# Binder design against a T9SS type A sorting domain-containing protein from Poribacteria bacterium

Target sequence: MEIEPKGKKHVKLGEIKKNQLLQNFPNPFNPETWIPFQLAETADVTIRIHTANGLLVRTLSLGTMAAGVYSTQSQAAYWDGCNDKGESVSSGVYFYTIDTGDFSATRKMLIRK

Starting binder: SEEEELAAEAYRLIRKIFKKTTNPSAKELLEKIYKMIENGYVKDNIEEILEILKVMLKEIEKQ

The two are predicted to dock like this:
Amino acid sequence: MEIEPKGKKHVKLGEIKKNQLLQNFPNPFNPETWIPFQLAETADVTIRIHTANGLLVRTLSLGTMAAGVYSTQSQAAYWDGCNDKGESVSSGVYFYTIDTGDFSATRKMLIRK
Amino acid sequence: SEEEELAAEAYRLIRKIFKKTTNPSAKELLEKIYKMIENGYVKDNIEEILEILKVMLKEIEKQ
């Protein structure tokens, strides 16, 4: 188990070799955003997007990805603001969850059309 | 500790939301959040997790 500093993180530290879900950019967004993350080891990565009341909107299956930092527009996960039917979702708060099997994290994002 | 108190609040919110929702995907999300707390993966963002749970509860209570 990794031990982080006891204080709250108020500065994004580019810590290599740890699992982390990062703040999407842009945020707020319209209609699209990029979801950066870090992997400590090779993993099969899925990102799920839910409405604020927990309904599943979209599943992004990224497949097997090597350990590394996925922080640029060319590397980060991409969401076009559409549900699984290809329909644009409404303005509001959404949750995005990364799942690698052994690691999971959830953050929120805001669509403002 | 402050971390333990925040985790206890998060568990209370998870239980409350779990009782109020009938949506399987919401329950799956709550289970993943529960496991994140159990595994210590929320150490640096427990406050954001609490905010997410509070937002989720508020939205479910509107229904």
């Amino acid at each position: 188990m990794e031990i982080e500093p006891k204080g709250k993180k108020h500065v994004k530290l580019g810590e290599i070799k740890k699992n982390q879900l990062l703040q999407n950019f842009p945020n707020p967004f319209n209609p699209e955003t990029w979801i950066p993350f870090q992997l400590a080891e090779t993993a099969d990565v899925t990102i799920r997007i839910h409405t604020a009341n927990g309904l599943l909107v979209r599943t992004l299956s990224l497949g097997t990805m090597a350990a590394g930092v996925y922080s640029t527009q060319s590397q980060a996960a991409y969401w076009d603001g559409c549900n699984d039917k290809g329909e644009s979702v409404s303005s509001g708060v959404y949750f995005y969850t990364i799942d690698t099997g052994d690691f999971s994290a959830t953050r929120k994002m805001l669509i403002r059309k | 500790s402050e971390e333990e108190e925040l985790a206890a609040e998060a568990y209370r919110l998870i239980r409350k939301i779990f009782k109020k929702t009938t949506n399987p995907s919401a329950k799956e999300l709550l289970e993943k959040i529960y496991k994140m707390i159990e595994n210590g993966y929320v150490k640096d963002n427990i406050e954001e997790i609490l905010e997410i749970l509070k937002v989720m509860l508020k939205e479910i209570e509107k229904q």

All structures and effects on binding here are a computer model's predictions, not measured results.

## Helix 3 and the target's Ala52–Leu56 loop

Step 1. Binder Ile52, in helix 3, packs on target Phe95, Thr106, Arg107 and Lys108. True or false: Ile52Tyr strengthens predicted binding.

Result: False; predicted binding gets far weaker. No reliable bound arrangement emerges, perhaps because the ring needs more room than isoleucine. The starting binder remains the parent sequence, the best design so far, on which each step builds.

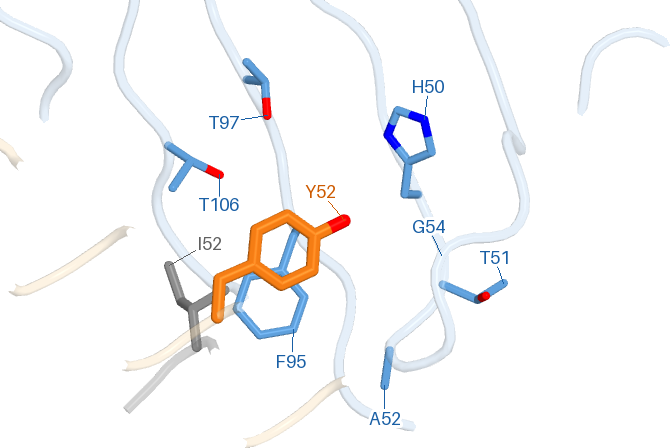
Ile52Tyr near target His50, Phe95 and Thr106, with the old side chain gray, the new one orange and target residues blue. These views use one predicted model apiece and draw its polar contacts as dashes; a bond that most other predictions lack is treated as absent in the text.

Step 2. In binder helix 3, Glu59 rests against target Ala52 and Asn53, and Ile60 against Asn53. Does Glu59Ala + Ile60Val represent an improvement in modelled binding?

Result: Yes, a predicted improvement, and both replacements enter the parent sequence. The smaller residues keep the same partners, and binder Val55 gains contact with target Val93. Trimming may let the helix settle closer, though neither replacement can be credited alone.

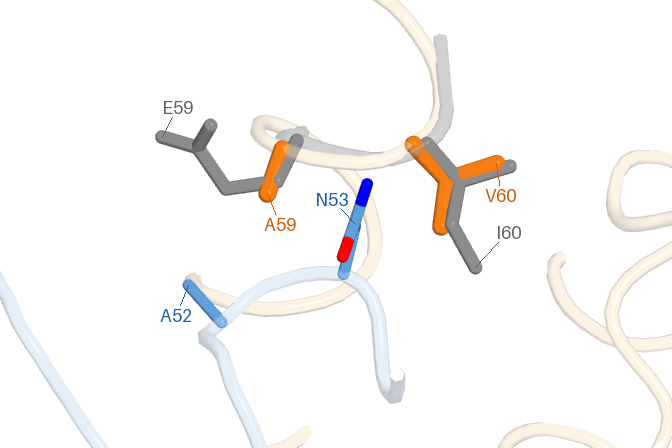
Glu59Ala + Ile60Val beside target Ala52 and Asn53.

Step 3. Binder Ala26, in helix 2, sits against target Gly54, and their backbones share a hydrogen bond. Is Ala26Val likely to strengthen binding?

Result: No, it is predicted to weaken it greatly. Valine touches target Gly54 and Leu55, but the backbone bond disappears. Binder Ser25 also loses its bond to Gly54, and binder Val55 leaves target Val93. The branched side chain probably holds the backbones apart.

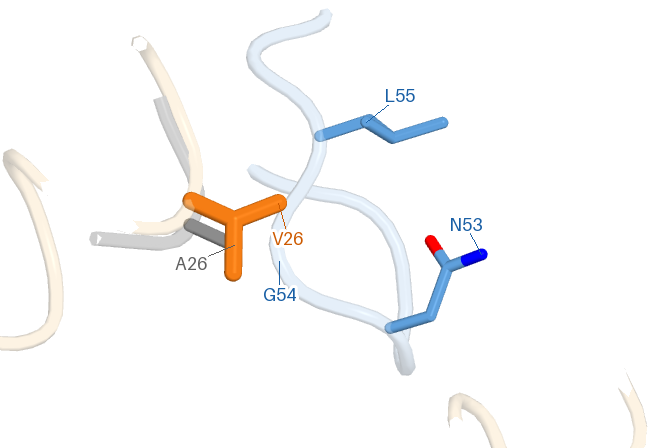
Ala26Val beside target Asn53, Gly54 and Leu55.

Step 4. Binder Lys62, late in helix 3, has no lasting contact with the target. Does Lys62Ala hurt or help predicted binding?

Result: Neither, in the model, so Lys62 stays. Alanine makes no steady contact either, as suits a position outside the interface.

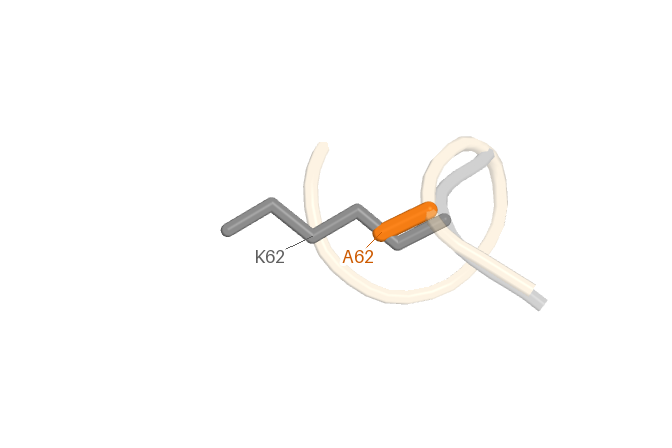
Lys62Ala, with no target residue near enough to draw.

Step 5. Binder Ala26 still packs on target Gly54 and bonds to its backbone. Can Ala26Trp be regarded as beneficial for modelled engagement of the target?

Result: No, it is predicted to be highly detrimental. The binder finds no convincing placement. If valine already crowds this spot, tryptophan presumably cannot fit.

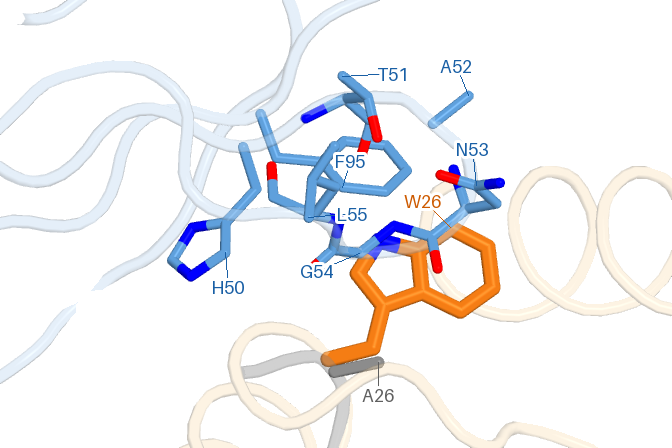
Ala26Trp laid onto the parent's pose, near target His50, Gly54 and Phe95.

## Helix 2 and the target's Ser104–Thr106 strand

Step 6. Binder Met36, in helix 2, lies against target Ser104 and Ala105. If we make Met36Phe, do we lose predicted affinity?

Result: No, predicted affinity is kept, but without a gain Met36 stays. Phenylalanine packs only on target Ala105. This rather polar stretch seems to offer little reward for a larger hydrophobic group.

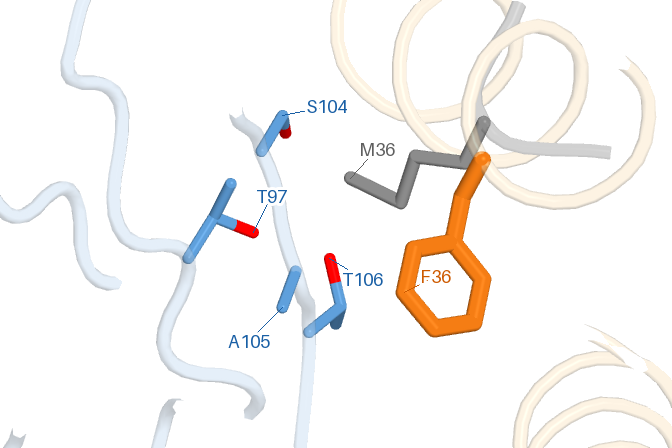
Met36Phe beside target Ser104, Ala105 and Thr106.

Step 7. Binder Met36 packs on target Ser104 and Ala105 without hydrogen bonding to them. True or false: Met36Gln strengthens predicted binding.

Result: True, predicted binding improves, and Gln36 joins the parent sequence. It keeps both packing contacts and hydrogen bonds to target Ser104 and Thr106, including the Thr106 backbone. Binder Glu48 also regains a bond to the target Lys108 backbone. The likely advantage is an amide that can donate and accept hydrogen bonds at roughly methionine's reach.

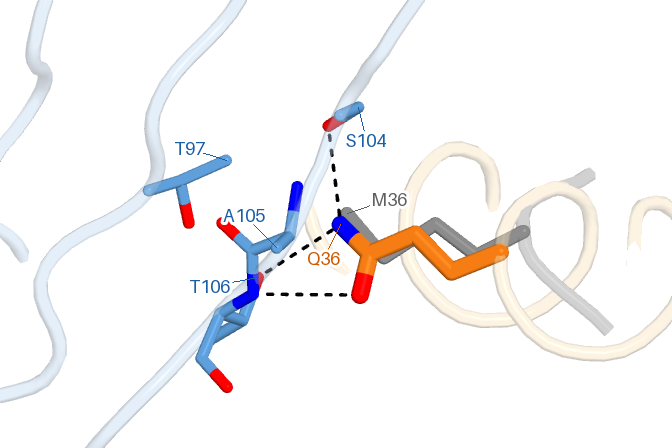
Met36Gln beside target Ser104, Ala105 and Thr106.

## Around the target's Asn53 and Arg107

Step 8. Binder Ala26 meets target Gly54, while binder Met56, in helix 3, packs on target Phe95. Does Ala26Asp + Met56Glu represent an improvement in modelled binding?

Result: No, a large predicted regression, with no dependable bound structure. Aspartate may crowd the backbone contact, and glutamate may be costly to bury against an aromatic ring. Either could be responsible.

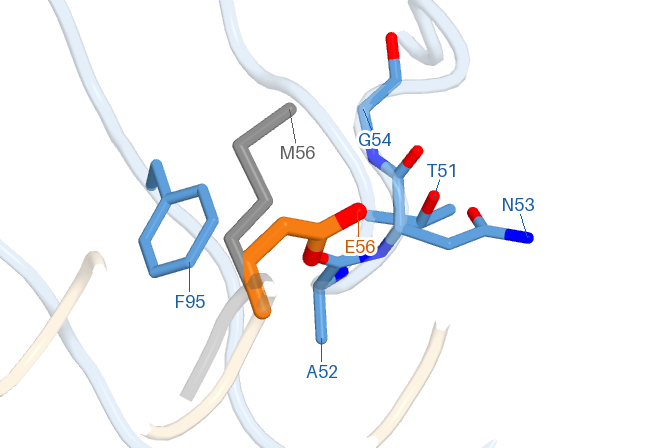
Met56Glu laid onto the parent's pose, near target Ala52, Asn53 and Phe95.

Step 9. Binder Val60 touches target Asn53. Is Val60Ala likely to strengthen binding?

Result: No, it is predicted to be neutral, and Val60 stays. Alanine has no steady target contact, and binder Val55, Ala59 and Gln63 lose touch with target Val93, Ala52 and Asn53, respectively. Meanwhile binder Tyr41 gains contacts with target Asp102 and Ser104, and binder Asn45 bonds to the target Thr106 backbone. The gains and losses may cancel.

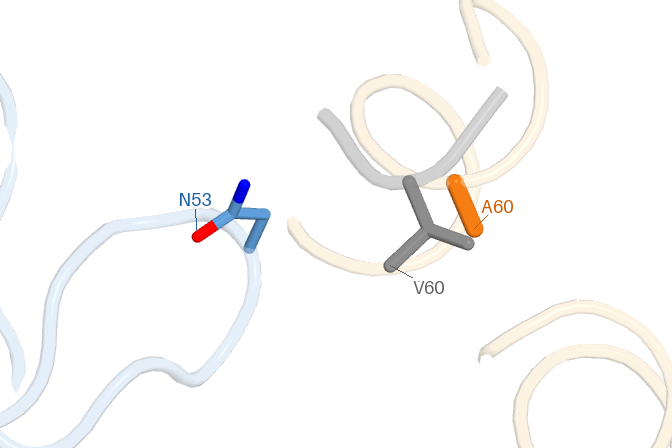
Val60Ala beside target Asn53.

Step 10. Gln63, the binder's terminal residue, also leans on target Asn53. Does Gln63Asn hurt or help predicted binding?

Result: Neither, by prediction, so Gln63 remains. The shorter asparagine only grazes target Asn53, suggesting that this contact contributes little.

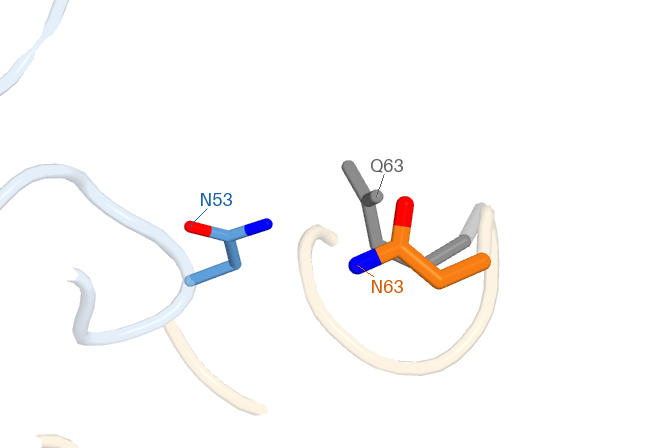
Gln63Asn beside target Asn53.

Step 11. Binder Glu48, in helix 3, packs on target Arg107, forms a salt bridge with it and bonds to the target Lys108 backbone. Can Glu48Arg be regarded as beneficial for modelled engagement?

Result: Yes, it is predicted to be beneficial and is carried forward. Arginine still packs on target Arg107, now with like charges close together. Both of glutamate's polar links go, as do binder Glu51's salt bridge and binder Ile52's packing with target Lys108. Arginines can stack, but these contacts do not explain the gain.

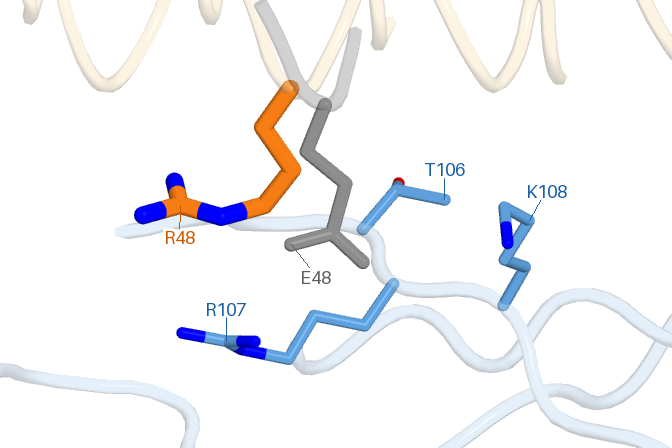
Glu48Arg beside target Thr106, Arg107 and Lys108.

Step 12. Binder Ile52 now packs on target Phe95, Thr106 and Arg107. If we make Ile52Phe, do we lose predicted affinity?

Result: Yes, predicted affinity falls. The ring keeps target Phe95 and Thr106 and trades Arg107 for Lys108. Binder Arg48 gains a bond to the Thr106 backbone, but binder Val55 loses Phe95. The ring's bulk may disturb the neighboring packing.

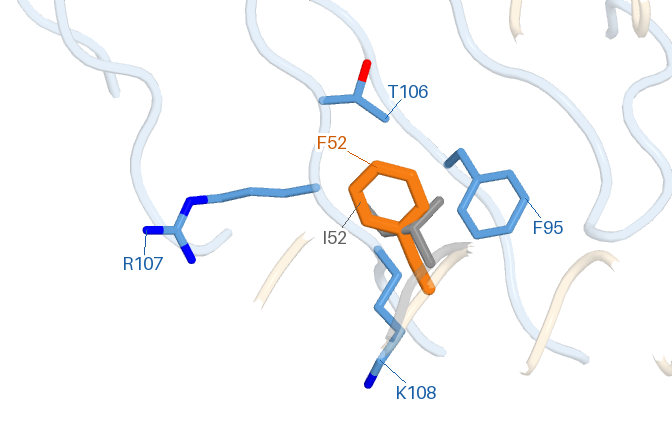
Ile52Phe among target Phe95, Thr106, Arg107 and Lys108.

## Helix 2 and the loop before it

Step 13. In binder helix 2, Ser25 hydrogen bonds to the backbone of target Gly54 and Leu56, and Leu29 packs on target His50. True or false: Ser25Ile + Leu29Val strengthens predicted binding.

Result: False; predicted binding gets much weaker. Val29 still reaches target His50, but Ile25 merely brushes His50, Gly54 and Leu56. Losing serine's hydroxyl, and with it those bonds, is a plausible cause, although valine may share the blame.

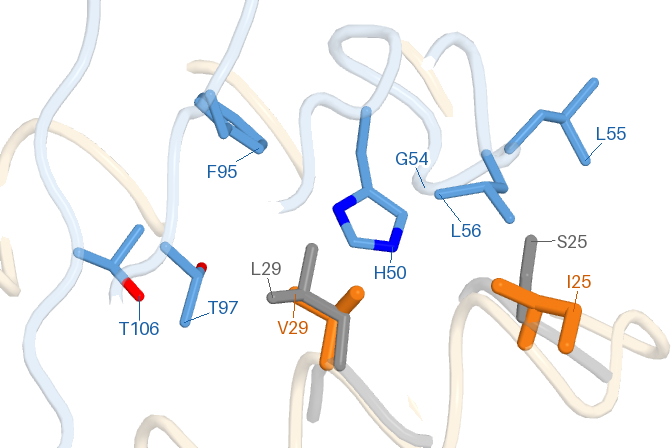
Ser25Ile + Leu29Val near target His50, Gly54 and Leu56.

Step 14. Binder Asn23, in the loop before helix 2, rests on target Leu55. Does Asn23Asp represent an improvement in modelled binding?

Result: No; predicted binding is neither better nor worse, and Asn23 stays. The similarly shaped aspartate keeps the contact, so the added charge appears to matter little.

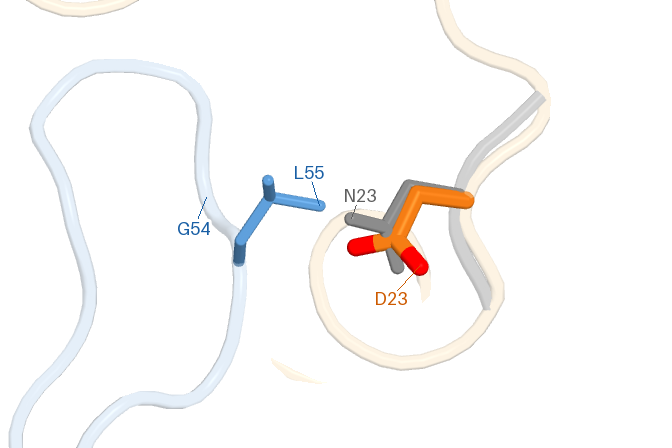
Asn23Asp beside target Gly54 and Leu55.

Step 15. Binder Leu29 packs on target His50. A turn along helix 2, binder Lys32 forms a salt bridge with target Asp99, close to the like-charged target Arg48. Is Leu29Val + Lys32Leu likely to strengthen binding?

Result: No, it is predicted to weaken it. Val29 retains target His50, while Leu32 only skims target Thr97 and Ser104. The lost salt bridge may outweigh any relief from repulsion, but Leu29Val is never tested alone, so the cause is uncertain.

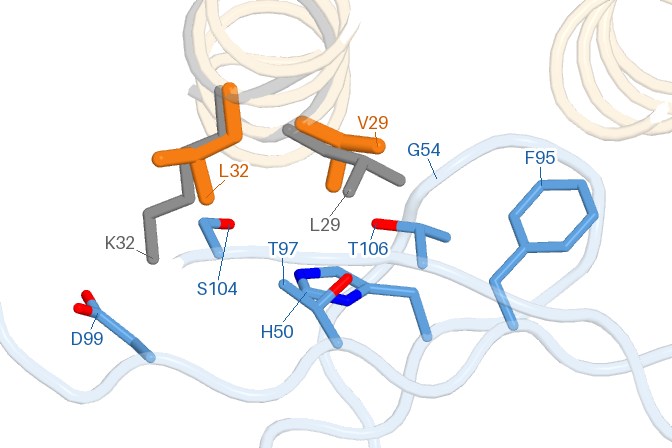
Leu29Val + Lys32Leu near target His50, Thr97, Asp99 and Ser104.

Step 16. Binder Gln36 hydrogen bonds to target Ser104 and Thr106 and packs on Ser104 and Ala105. Does Gln36Arg hurt or help predicted binding?

Result: It hurts, in the model. Arginine makes only glancing contact with target Phe103, Ser104 and Ala105, and the hydrogen bonds vanish. Being longer and unable to accept hydrogen bonds, it probably cannot stand in for the amide.

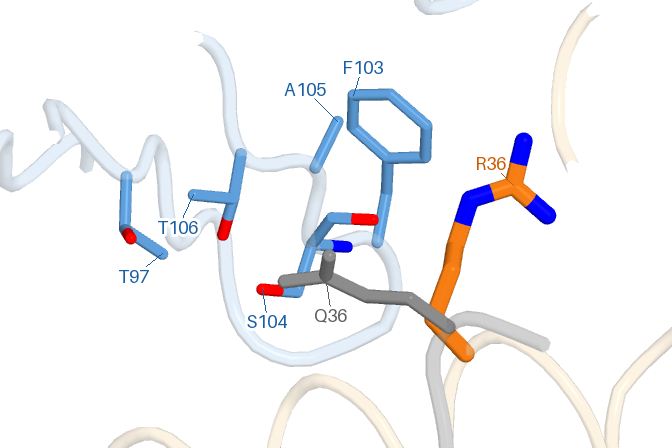
Gln36Arg near target Phe103, Ser104, Ala105 and Thr106.

## The target's Phe95 and His50

Step 17. Binder Ile52 lies against target Phe95, Thr106 and Arg107. Can Ile52Trp be regarded as beneficial for modelled engagement?

Result: No, it is predicted to be severely detrimental. Tryptophan touches target His50, Ala52, Phe95, Thr97 and Thr106 and bonds to the Ala52 backbone, but the binder shifts. Although binder Leu29 and Asn45 gain contacts, binder Ser25 and Ala26 lose their bonds to target Gly54. The large ring apparently fits only by dislodging that anchor.

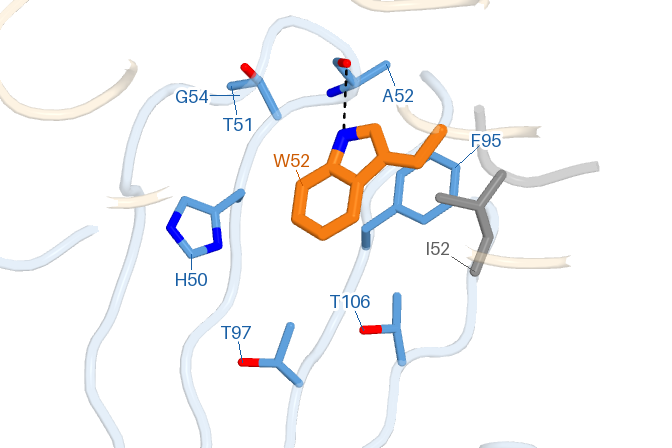
Ile52Trp among target His50, Ala52, Phe95, Thr97 and Thr106.

Step 18. Binder Leu29 packs on target His50, and binder Arg48 on target Arg107. If we make Leu29Tyr + Arg48Gln, do we lose predicted affinity?

Result: Yes, predicted affinity falls sharply. Tyr29 reaches target His50 and Phe95, while Gln48 scarcely meets target Thr106 and Arg107. Binder Ser25 and Met56 gain packing, but binder Lys32 loses its salt bridge to target Asp99, and binder Gln36 its bond to the Thr106 backbone. Tyrosine may displace helix 2, though the two effects cannot be separated.

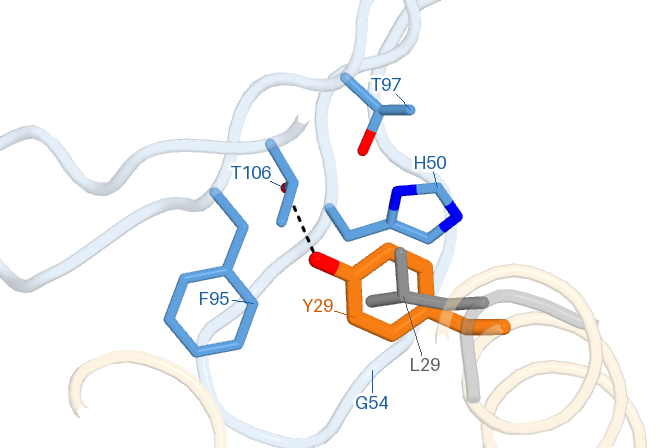
Leu29Tyr near target His50, Phe95 and Thr97.

## What the target wants from a binder

The best design comes from step 11 and carries Met36Gln + Glu48Arg + Glu59Ala + Ile60Val. Its interface is confidently modelled, and it is predicted to bind far better than the starting binder.

Best design: SEEEELAAEAYRLIRKIFKKTTNPSAKELLEKIYKQIENGYVKDNIERILEILKVMLKAVEKQ

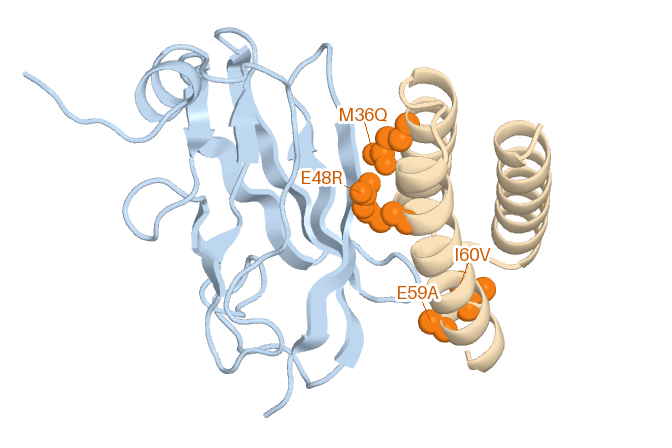
The whole complex, with the target pale blue, the binder pale orange and side chains that differ from the start as orange spheres.

On binder helix 2, the predictions favor a small Ala26 that lets the backbone bond to target Gly54, and Gln36 hydrogen bonding to target Ser104 and Thr106. They also support keeping binder Ser25 for the target's loop backbone, Leu29 for target His50 and Lys32 for target Asp99, though these are only changed in pairs.

On binder helix 3, they favor aliphatic Ile52 against target Phe95, flanked by nonpolar Val55 and Met56, with the small Ala59 and Val60 beside target Asn53. Arginine outperforms glutamate at binder position 48, for unclear reasons. Binder positions 23, 60, 62 and 63 tolerate the single replacements tried.

The predictions argue against aromatic rings at binder position 52, larger side chains at 26, arginine at 36 and, less certainly, a charge at 56. Extra contacts from a bulky residue appear to be a poor trade when they cost the hydrogen bonds that hold helix 2 to the target.